The target is a protein from Bacteroidota that contains an HPt (histidine phosphotransfer) domain, and the sequence shown may be just one domain of it. The binder is a nanobody of 120 residues.

Target sequence: MNFKIINVSYIEEVCNKSPELITEMVDIFREQVCEFKNDMKKLYEEKKYFDLGLMAHKAKSSIAIMGMDDLAAKLKELELQTKEGVKSENYIEYINDFVNQTDEAIKELDNYLLTL

Starting nanobody: DVQLVESGGGLVQAGGSLGLSCAASGTDFEIIIMGWYRQAPGKQREMVATSVFGGSLVYADSAKGRFTISRDNAKNTVYLQMNSLKPEDTAVYYCNYVLLNEDVDIYQYWGQGTQVTVSS

Predicted complex (target, then binder):
Amino acid sequence: MNFKIINVSYIEEVCNKSPELITEMVDIFREQVCEFKNDMKKLYEEKKYFDLGLMAHKAKSSIAIMGMDDLAAKLKELELQTKEGVKSENYIEYINDFVNQTDEAIKELDNYLLTL
Amino acid sequence: DVQLVESGGGLVQAGGSLGLSCAASGTDFEIIIMGWYRQAPGKQREMVATSVFGGSLVYADSAKGRFTISRDNAKNTVYLQMNSLKPEDTAVYYCNYVLLNEDVDIYQYWGQGTQVTVSS
């Protein structure tokens, strides 16, 4: 099965091919990205941009483990921009991209788990 | 220059307890996964317990209810408390750390292993 968003070979390497760890990591990923999405939207709406940057920093770990290099790079851009207090008109685009890519990643992970 | 130092292994009778620790040095990178694996003679290495991003804990079925993983982020140290030990827990135990650098690159490191032997 070809995956466009996640990197299965990378996930398996990081999890040492443990089906138990892979399954639990996917469950943890689902819960954490749900919290990240809600928190990012709220922090943006409240104009709490410093805290938004901290949230982007935290989300990078979850995203990187799934091999989502493009999204991880965008989260780093958001983190740096919020740290410098610049380009705040673009933050919503980063948040929307995070939501869209993690929604697609979860669909791919669900299909991947069926192959275990 | 990342170094993982495991300690706490040894010989114990069935039903006994051991505490393992693994400390990381030589890095300023964020440690996003700290875990314990084991390998018994003639068997493949298997996950025992893992502390993953956000502090969530994952246990193998064989460890649930008997083993407890914990971490001290200030010391970059992961612990494994093993209770109600059985002879089938006999193995070399390895710690595993996954680090994230500033460029969002992931690096994986393994300790040298510590022997746990459970006698009947």
């Amino acid at each position: 099965m070809n995956f466009k968003i996640i990197n299965v070979s990378y996930i398996e390497e990081v999890c040492n091919k443990s089906p138990e760890l892979i399954t639990e990591m996917v469950d943890i990923f689902r819960e954490q990205v749900c919290e990240f999405k809600n928190d990012m939207k709220k922090l943006y709406e409240e104009k709490k941009y410093f805290d938004l940057g901290l949230m982007a920093h935290k989300a990078k770990s979850s995203i990187a483990i799934m091999g989502m290099d493009d999204l991880a790079a965008k989260l780093k851009e958001l983190e740096l921009q919020t740290k410098e207090g610049v380009k705040s008109e673009n933050y919503i685009e980063y948040i929307n991209d995070f939501v869209n890519q993690t929604d697609e990643a979860i669909k791919e992970l669900d299909n991947y788990l069926l192959t275990l | 220059d990342v170094q993982l130092v495991e300690s706490g292994g040894g010989l114990v009778q069935a039903g006994g307890s051991l505490g393992l620790s693994c400390a990381a040095s030589g890095t300023d990178f964020e440690i996003i996964i700290m875990g314990w694996y084991r390998q018994a003679p003639g068997k493949q290495r298997e996950m025992v317990a893992t502390s993953v991003f956000g502090g969530s804990l994952v246990y193998a079925d064989s460890a649930k209810g008997r083993f407890t993983i914990s971490r001290d982020n200030a010391k970059n140290t992961v612990y494994l408390q093993m209770n109600s030990l059985k002879p089938e827990d006999t193995a070399v135990y390895y710690c595993n750390y996954v680090l994230l650098n500033e460029d969002v690159d992931i690096y994986q490191y393994w300790g040298q292993g510590t022997q746990v032997t459970v006698s009947s």

The site is almost entirely helical. On the target, it combines hydrophobic residues such as Val14, Leu21, Met25, Ile28 and Ile65 with polar ones such as Glu24, Gln32, Ser61 and Lys76, plus Asn16 in a loop. The nanobody meets it with its three CDR loops and part of its framework. Residues are numbered sequentially along each chain, without an antibody numbering scheme.

All structures and binding effects here come from calculation, not experiment. Each trial edits the nanobody and is compared with the best design so far.

Trial 1. What happens to the starting design with Val58Arg in CDR2 and Glu102Asp in CDR3?

Prediction: The pair is predicted to impair binding and is dropped. Arg58 forms a salt bridge with target Glu24 but gives up valine's contact with target Leu21. Asp102 loses the backbone hydrogen bond to target Lys76, and binder Phe53 loses its own to target Gln32. The new charge pair apparently cannot offset the losses, though neither edit can be blamed alone.

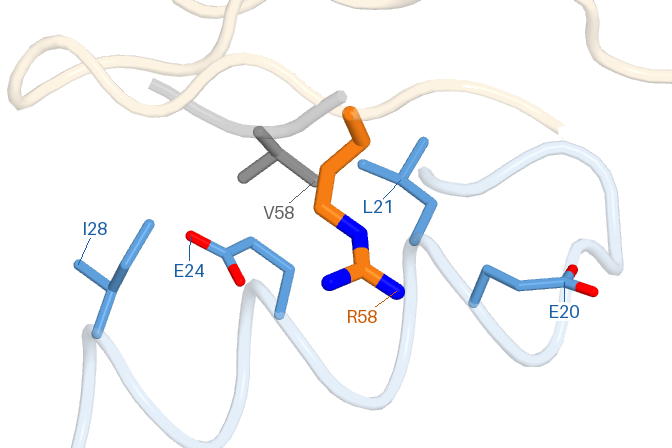
Val58Arg near target Glu20, Leu21, Glu24 and Ile28, with the old side chain gray, the new one orange and target residues blue. Here and below, any dashes link polar atoms that lie close in one sampled model; a bond that most other predictions lack is treated as absent in the text.

Trial 2. How does Asp105Thr in CDR3 fare?

Prediction: Predicted binding is essentially unchanged. Neither aspartate nor threonine makes lasting contact with the target, which probably explains why removing the charge matters so little. Asp105 stays.

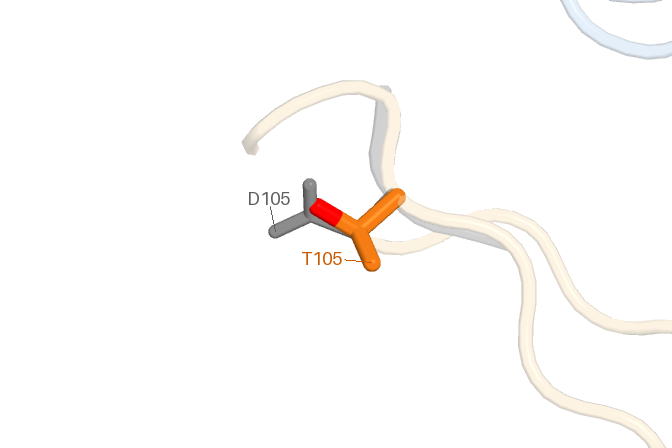
Asp105Thr, with no target residue near enough to draw.

Trial 3. What follows from Phe53Leu in CDR2 together with Asp103Gly in CDR3?

Prediction: The pair is predicted to be harmless, but brings no gain and is not kept. Phe53 lies against target Met25, Ile28, Gln32, Ser62 and Ile65, whereas leucine only grazes Gln32. Glycine removes the salt bridge to target Lys76. The contacts do not explain why so much can be lost at so little cost.

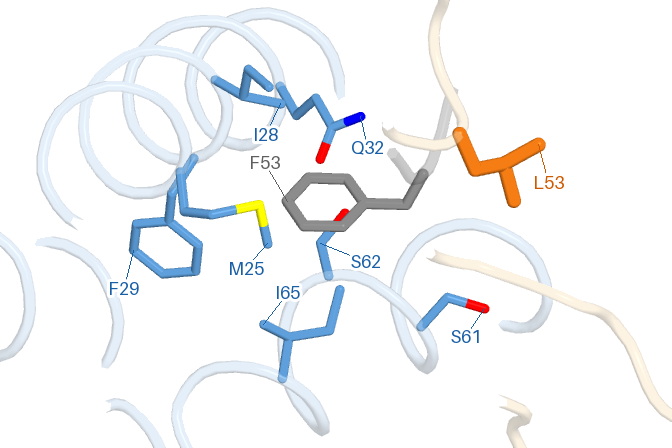
Phe53Leu amid target Met25, Ile28, Gln32, Ser62 and Ile65.

Trial 4. Does Glu102Gln in CDR3 change anything?

Prediction: It comes out level in the prediction, so Glu102 stays. The hydrogen bond to target Lys76 uses the binder's backbone and survives the swap, suggesting that the charge is dispensable. Elsewhere, binder Ile33 loses touch with target Ile65, and binder Phe53 loses its hydrogen bond to target Gln32.

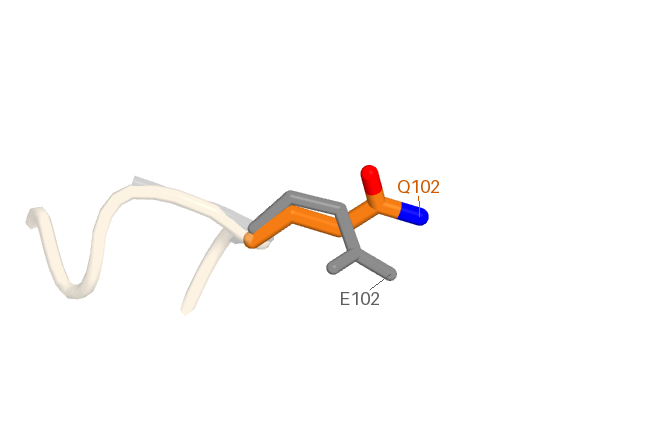
Glu102Gln, with no target residue within drawing range.

Trial 5. What if Phe53Leu is paired with Leu100Met in CDR3?

Prediction: The predicted effect is neutral, and neither edit is retained. Leu53 has no persistent target contact this time, while Met100 rests against target Ser61 as leucine did. A flexible hydrophobic side chain of similar size seems able to fill the same role at position 100.

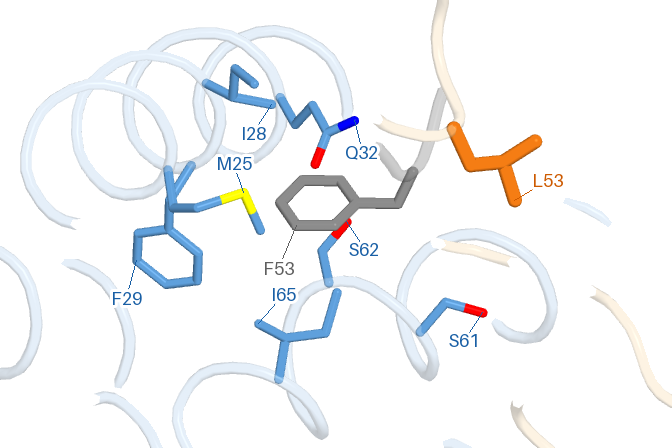
Phe53Leu with target Met25, Ile28, Phe29, Gln32 and Ile65.

Trial 6. What does Thr50Ile in CDR2 do?

Prediction: It is predicted to boost binding, and this becomes the best design so far. Threonine lay against target Leu21, while isoleucine lightly brushes target Val14 and Met25. Nearby, binder Tyr37 and Trp110 stop resting on target Asn16, but Tyr37 gains a hydrogen bond to the backbone of target Val14, and binder Arg45 gains a backbone hydrogen bond with Asn16.

Binder Ile33 also reaches target Tyr10, while binder Val58 leaves target Leu21. Since isoleucine's own contacts are light, the benefit may come from removing a hydroxyl from hydrophobic surroundings and letting the framework settle differently.

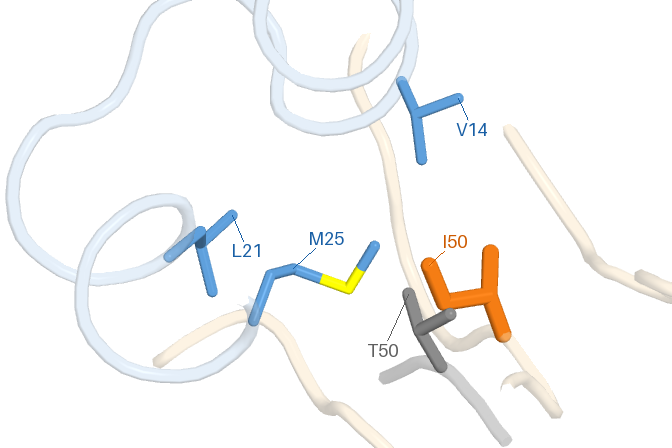
Thr50Ile beside target Val14, Leu21 and Met25.

Trial 7. With Ile50 in place, what is the effect of Val104Thr in CDR3?

Prediction: The edit is predicted to make little difference and is set aside. Valine now touches target Lys60, Ala72 and Lys76, and the similarly shaped but more polar threonine keeps only Ala72. Contact with the lysines may contribute little here.

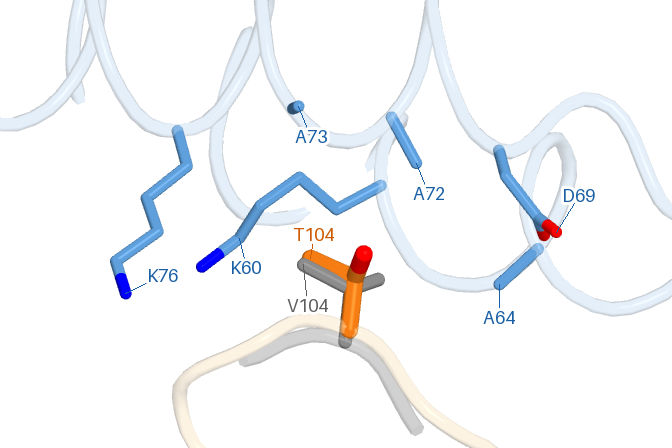
Val104Thr near target Lys60, Ala72 and Lys76.

Trial 8. How do Val58Leu and Val104Tyr perform together?

Prediction: They come out neither ahead nor behind in the prediction, and both valines stay. Leu58 adds target Leu21 to its contact with Glu24. Tyr104 extends to target Ala73 and hydrogen-bonds to the backbone of Ala72. However, binder Ile106 loses target Ala64 and Ile65, and target Glu24 gains both a salt bridge with binder Lys64 and a like-charged neighbor in binder Asp61. Gains and losses may cancel.

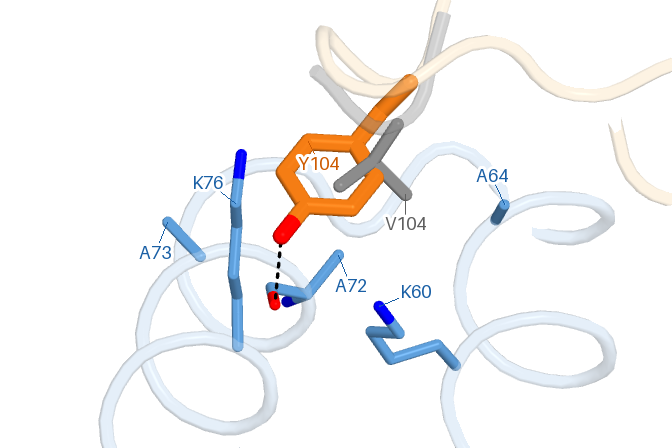
Val104Tyr alongside target Lys60, Ala72, Ala73 and Lys76.

Trial 9. What comes of Phe53Gln on its own?

Prediction: It is predicted to be harmless, without earning a place in the design. Glutamine trades the ring's broad packing and the backbone hydrogen bond to target Gln32 for a hydrogen bond to target Ser61. This patch mixes polar and hydrophobic groups, which may let it accept either kind of side chain.

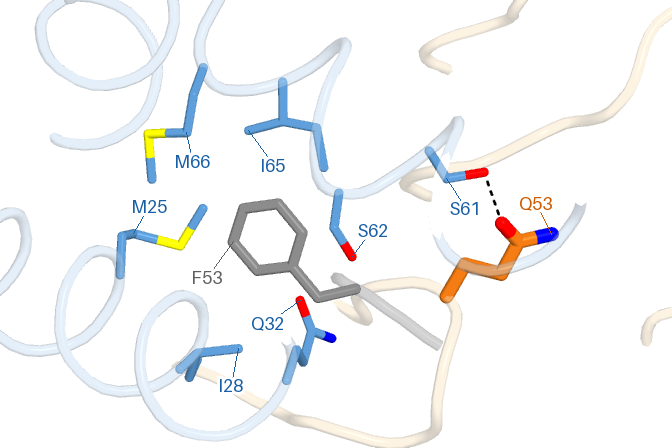
Phe53Gln near target Met25, Gln32, Ser61 and Ser62.

Trial 10. What about Phe53His combined with Val104Trp?

Prediction: Modelled binding holds steady, so the pair is not adopted. His53 keeps the backbone hydrogen bond to target Gln32 and hydrogen-bonds to target Ser62, but leaves the hydrophobic Met25, Ile28 and Ile65. Trp104 adds target Leu75 to valine's contacts. As with tyrosine, a larger ring at 104 reaches more surface without an evident reward.

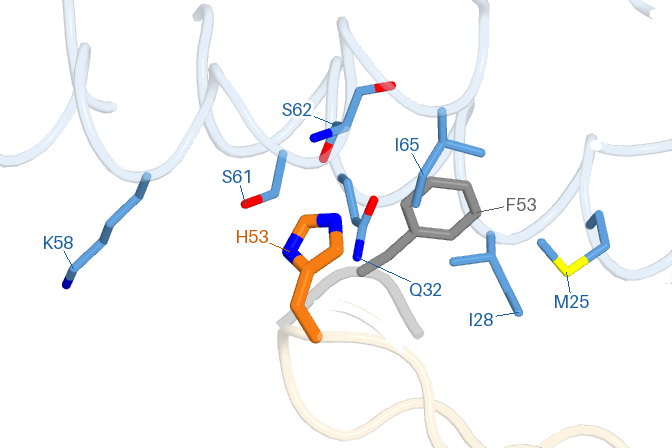
Phe53His among target Gln32, Ser61, Ser62 and Ile65.

Trial 11. How does Phe53Trp compare?

Prediction: The predicted effect is negligible, and Phe53 stays. Tryptophan preserves most of the packing, exchanges target Ile28 for Ser61, and adds hydrogen bonds to target Gln32 and Ser62. New hydrogen bonds often just replace those made with water, which could be why they bring no advantage.

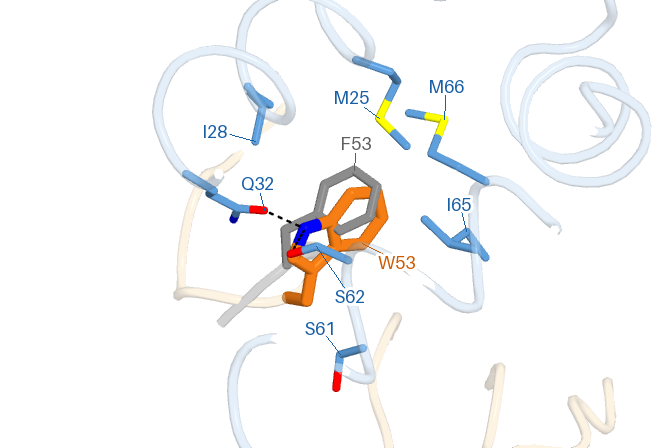
Phe53Trp with target Met25, Ile28, Gln32, Ser62 and Ile65.

Trial 12. What results from Phe53Ile with Gln108Gly in CDR3?

Prediction: The pair is predicted to leave binding much as it is, and is not carried forward. Ile53 retains only the backbone hydrogen bond to target Gln32. Gly108 gives up glutamine's contact with target Tyr10 and its hydrogen bond to target Glu13. A new salt bridge from binder Lys64 to target Glu24 might compensate, but the contacts offer no firm explanation.

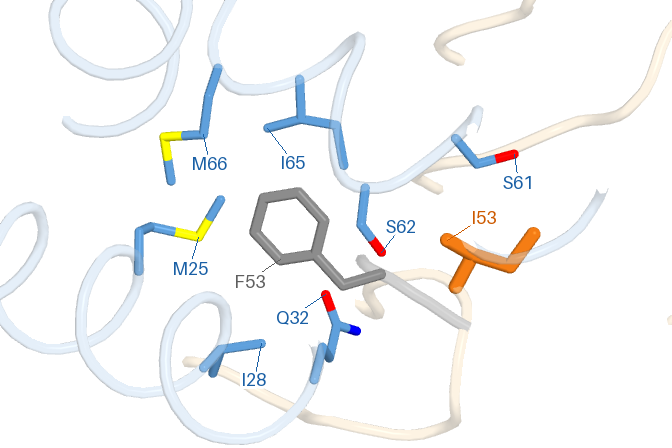
Phe53Ile facing target Met25, Ile28, Gln32 and Ile65.

Trial 13. Does Phe53Val alter the picture?

Prediction: It ties with the best design so far in the prediction and is not kept. The small valine holds the backbone hydrogen bond to target Gln32 and touches target Ser61, which also gains a hydrogen bond from binder Glu30. With no second edit involved, this suggests that the aromatic ring is not essential.

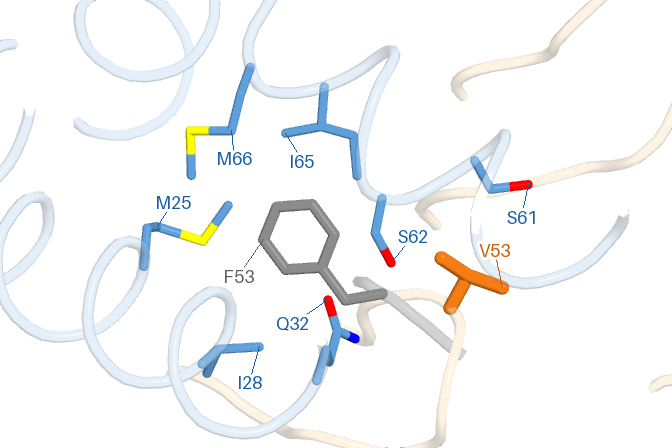
Phe53Val near target Gln32, Ser61 and Ile65.

Trial 14. What happens when Ile33Met in CDR1 accompanies Phe53Leu?

Prediction: Computed binding stays about the same, and both edits are left behind. Position 33 moves from target Tyr10 and Ile65 to Val14 and Met25, while Leu53 only skims target Gln32 and Ser61. The nanobody sits differently, with binder Tyr37 switching its hydrogen bond from target Val14 to Asn16, and binder Glu30 and Arg45 losing theirs. The new arrangement seems to serve about as well.

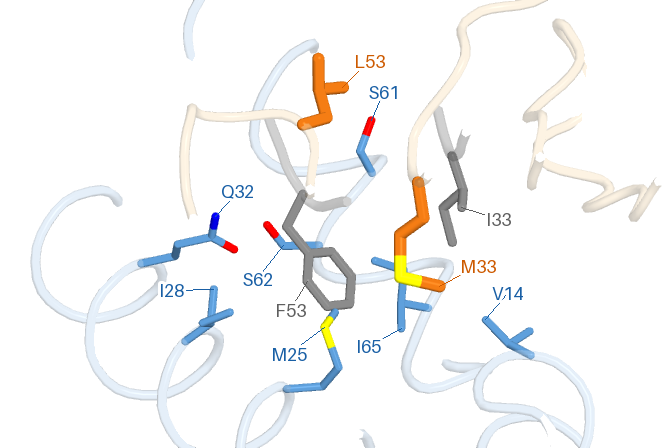
Phe53Leu and Ile33Met with target Val14, Met25, Gln32, Ser61 and Ile65.

Trial 15. What is the effect of Val52Asn in CDR2 with Asp103Pro in CDR3?

Prediction: The pair is predicted to diminish binding sharply and is discarded. Asn52 still meets target Met25, but now sets a polar amide against a hydrophobic side chain. Pro103 loses the salt bridge to target Lys76 and only brushes Ala72 and Ala73. Binder Glu102 exchanges its backbone hydrogen bond for salt bridges with target Lys60 and Lys76, while nearing the like-charged target Glu79.

The lost bridge at 103 is an unlikely sole cause, since it also disappeared with Asp103Gly. Burying the amide or distorting CDR3 with proline could be responsible, and this trial cannot separate them.

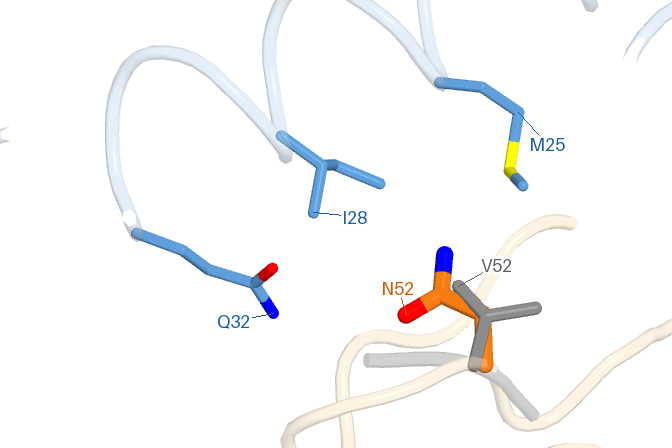
Val52Asn beside target Met25, Ile28 and Gln32.

Trial 16. How does Ile50Leu fare?

Prediction: The swap is predicted to be harmless but no better, so Ile50 remains. Leucine sits more firmly against target Val14, and binder Val52 gains contact with target Ile28. With leucine matching isoleucine, and isoleucine ahead of threonine, hydrophobic character seems to matter more than exact branching.

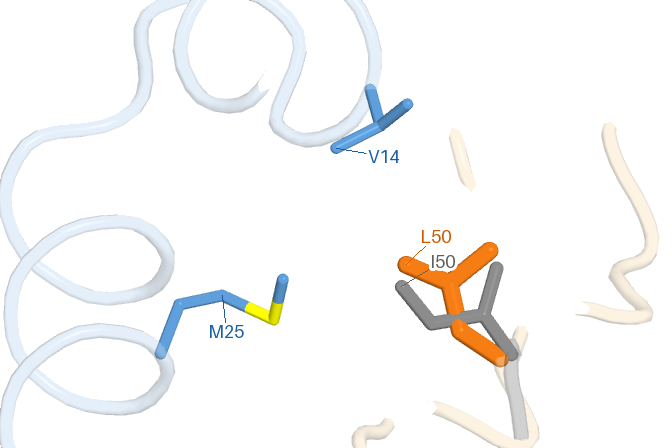
Ile50Leu next to target Val14 and Met25.

Trial 17. What does Ile32Arg in CDR1 do?

Prediction: It comes out behind in the prediction and is rejected. Isoleucine lies against target Ser61 and Ile65. Arginine keeps Ser61 and hydrogen-bonds to it, but loses Ile65 and brings in a charge that finds no salt bridge. The hydrogen bond is probably poor compensation for that hydrophobic contact.

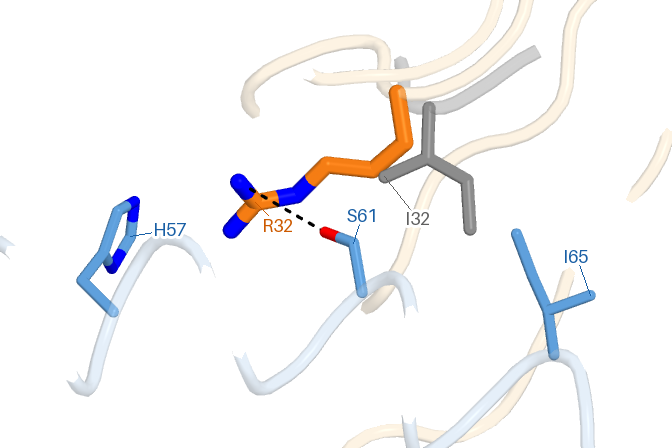
Ile32Arg near target His57, Ser61 and Ile65.

Trial 18. What follows from Val58Ile together with Val104Pro?

Prediction: The pair is predicted to improve binding, and both edits are kept. Valine at 58 touched only target Glu24, whereas isoleucine also reaches Met25 and Ile28. Pro104 stays against target Lys60 and Ala72 but leaves Lys76. Binder Phe53 gains target Phe29, and binder Asp103 loses its salt bridge. Fuller hydrophobic packing and a stiffer CDR3 are both plausible causes, as neither edit is tested alone.

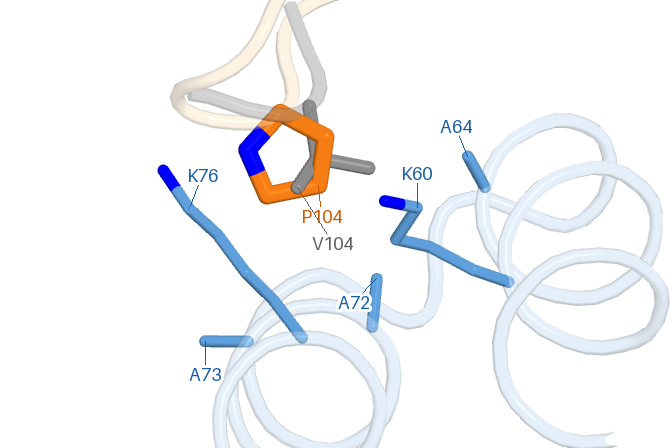
Val104Pro with target Lys60, Ala64, Ala72, Ala73 and Lys76.

The best design overall carries Thr50Ile, Val58Ile and Val104Pro. It is predicted to bind far better than the starting nanobody, and its modelled interface has high confidence.

Final nanobody: DVQLVESGGGLVQAGGSLGLSCAASGTDFEIIIMGWYRQAPGKQREMVAISVFGGSLIYADSAKGRFTISRDNAKNTVYLQMNSLKPEDTAVYYCNYVLLNEDPDIYQYWGQGTQVTVSS

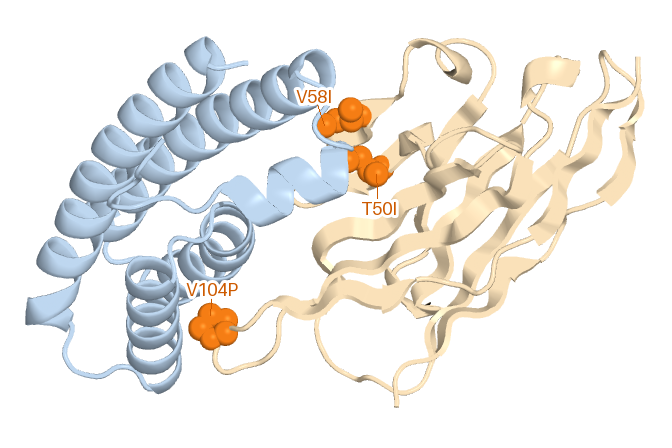
The whole final complex, with the target pale blue, the binder pale orange and the side chains that differ from the start as orange spheres.

For this target, the predictions favor aliphatic side chains facing the hydrophobic surface formed by its Val14, Leu21, Met25, Ile28 and Ile65. The clearest evidence is for isoleucine or leucine at binder position 50 and for isoleucine over arginine at 32. Keeping Val52, and combining Ile58 with Pro104, is also favored, though that evidence comes from paired edits.

Around this core, the final model has hydrogen bonds from binder Tyr37, Arg45 and Met47 to target Val14 and Asn16, and from binder Glu30 and Glu102 to target His57 and Lys76. Binder Phe53 makes broad contact, yet its position accepts small, polar and larger aromatic replacements with little predicted change. Extra bulk at 104 shows no benefit, and the charges at 102, 103 and 105 appear dispensable.

The predictions argue against Arg32, against Arg58 with Asp102, and most strongly against Asn52 with Pro103. Each puts a charged or polar group where an aliphatic side chain met the target's hydrophobic surface, and the new hydrogen bonds or salt bridges do not appear to repay the cost.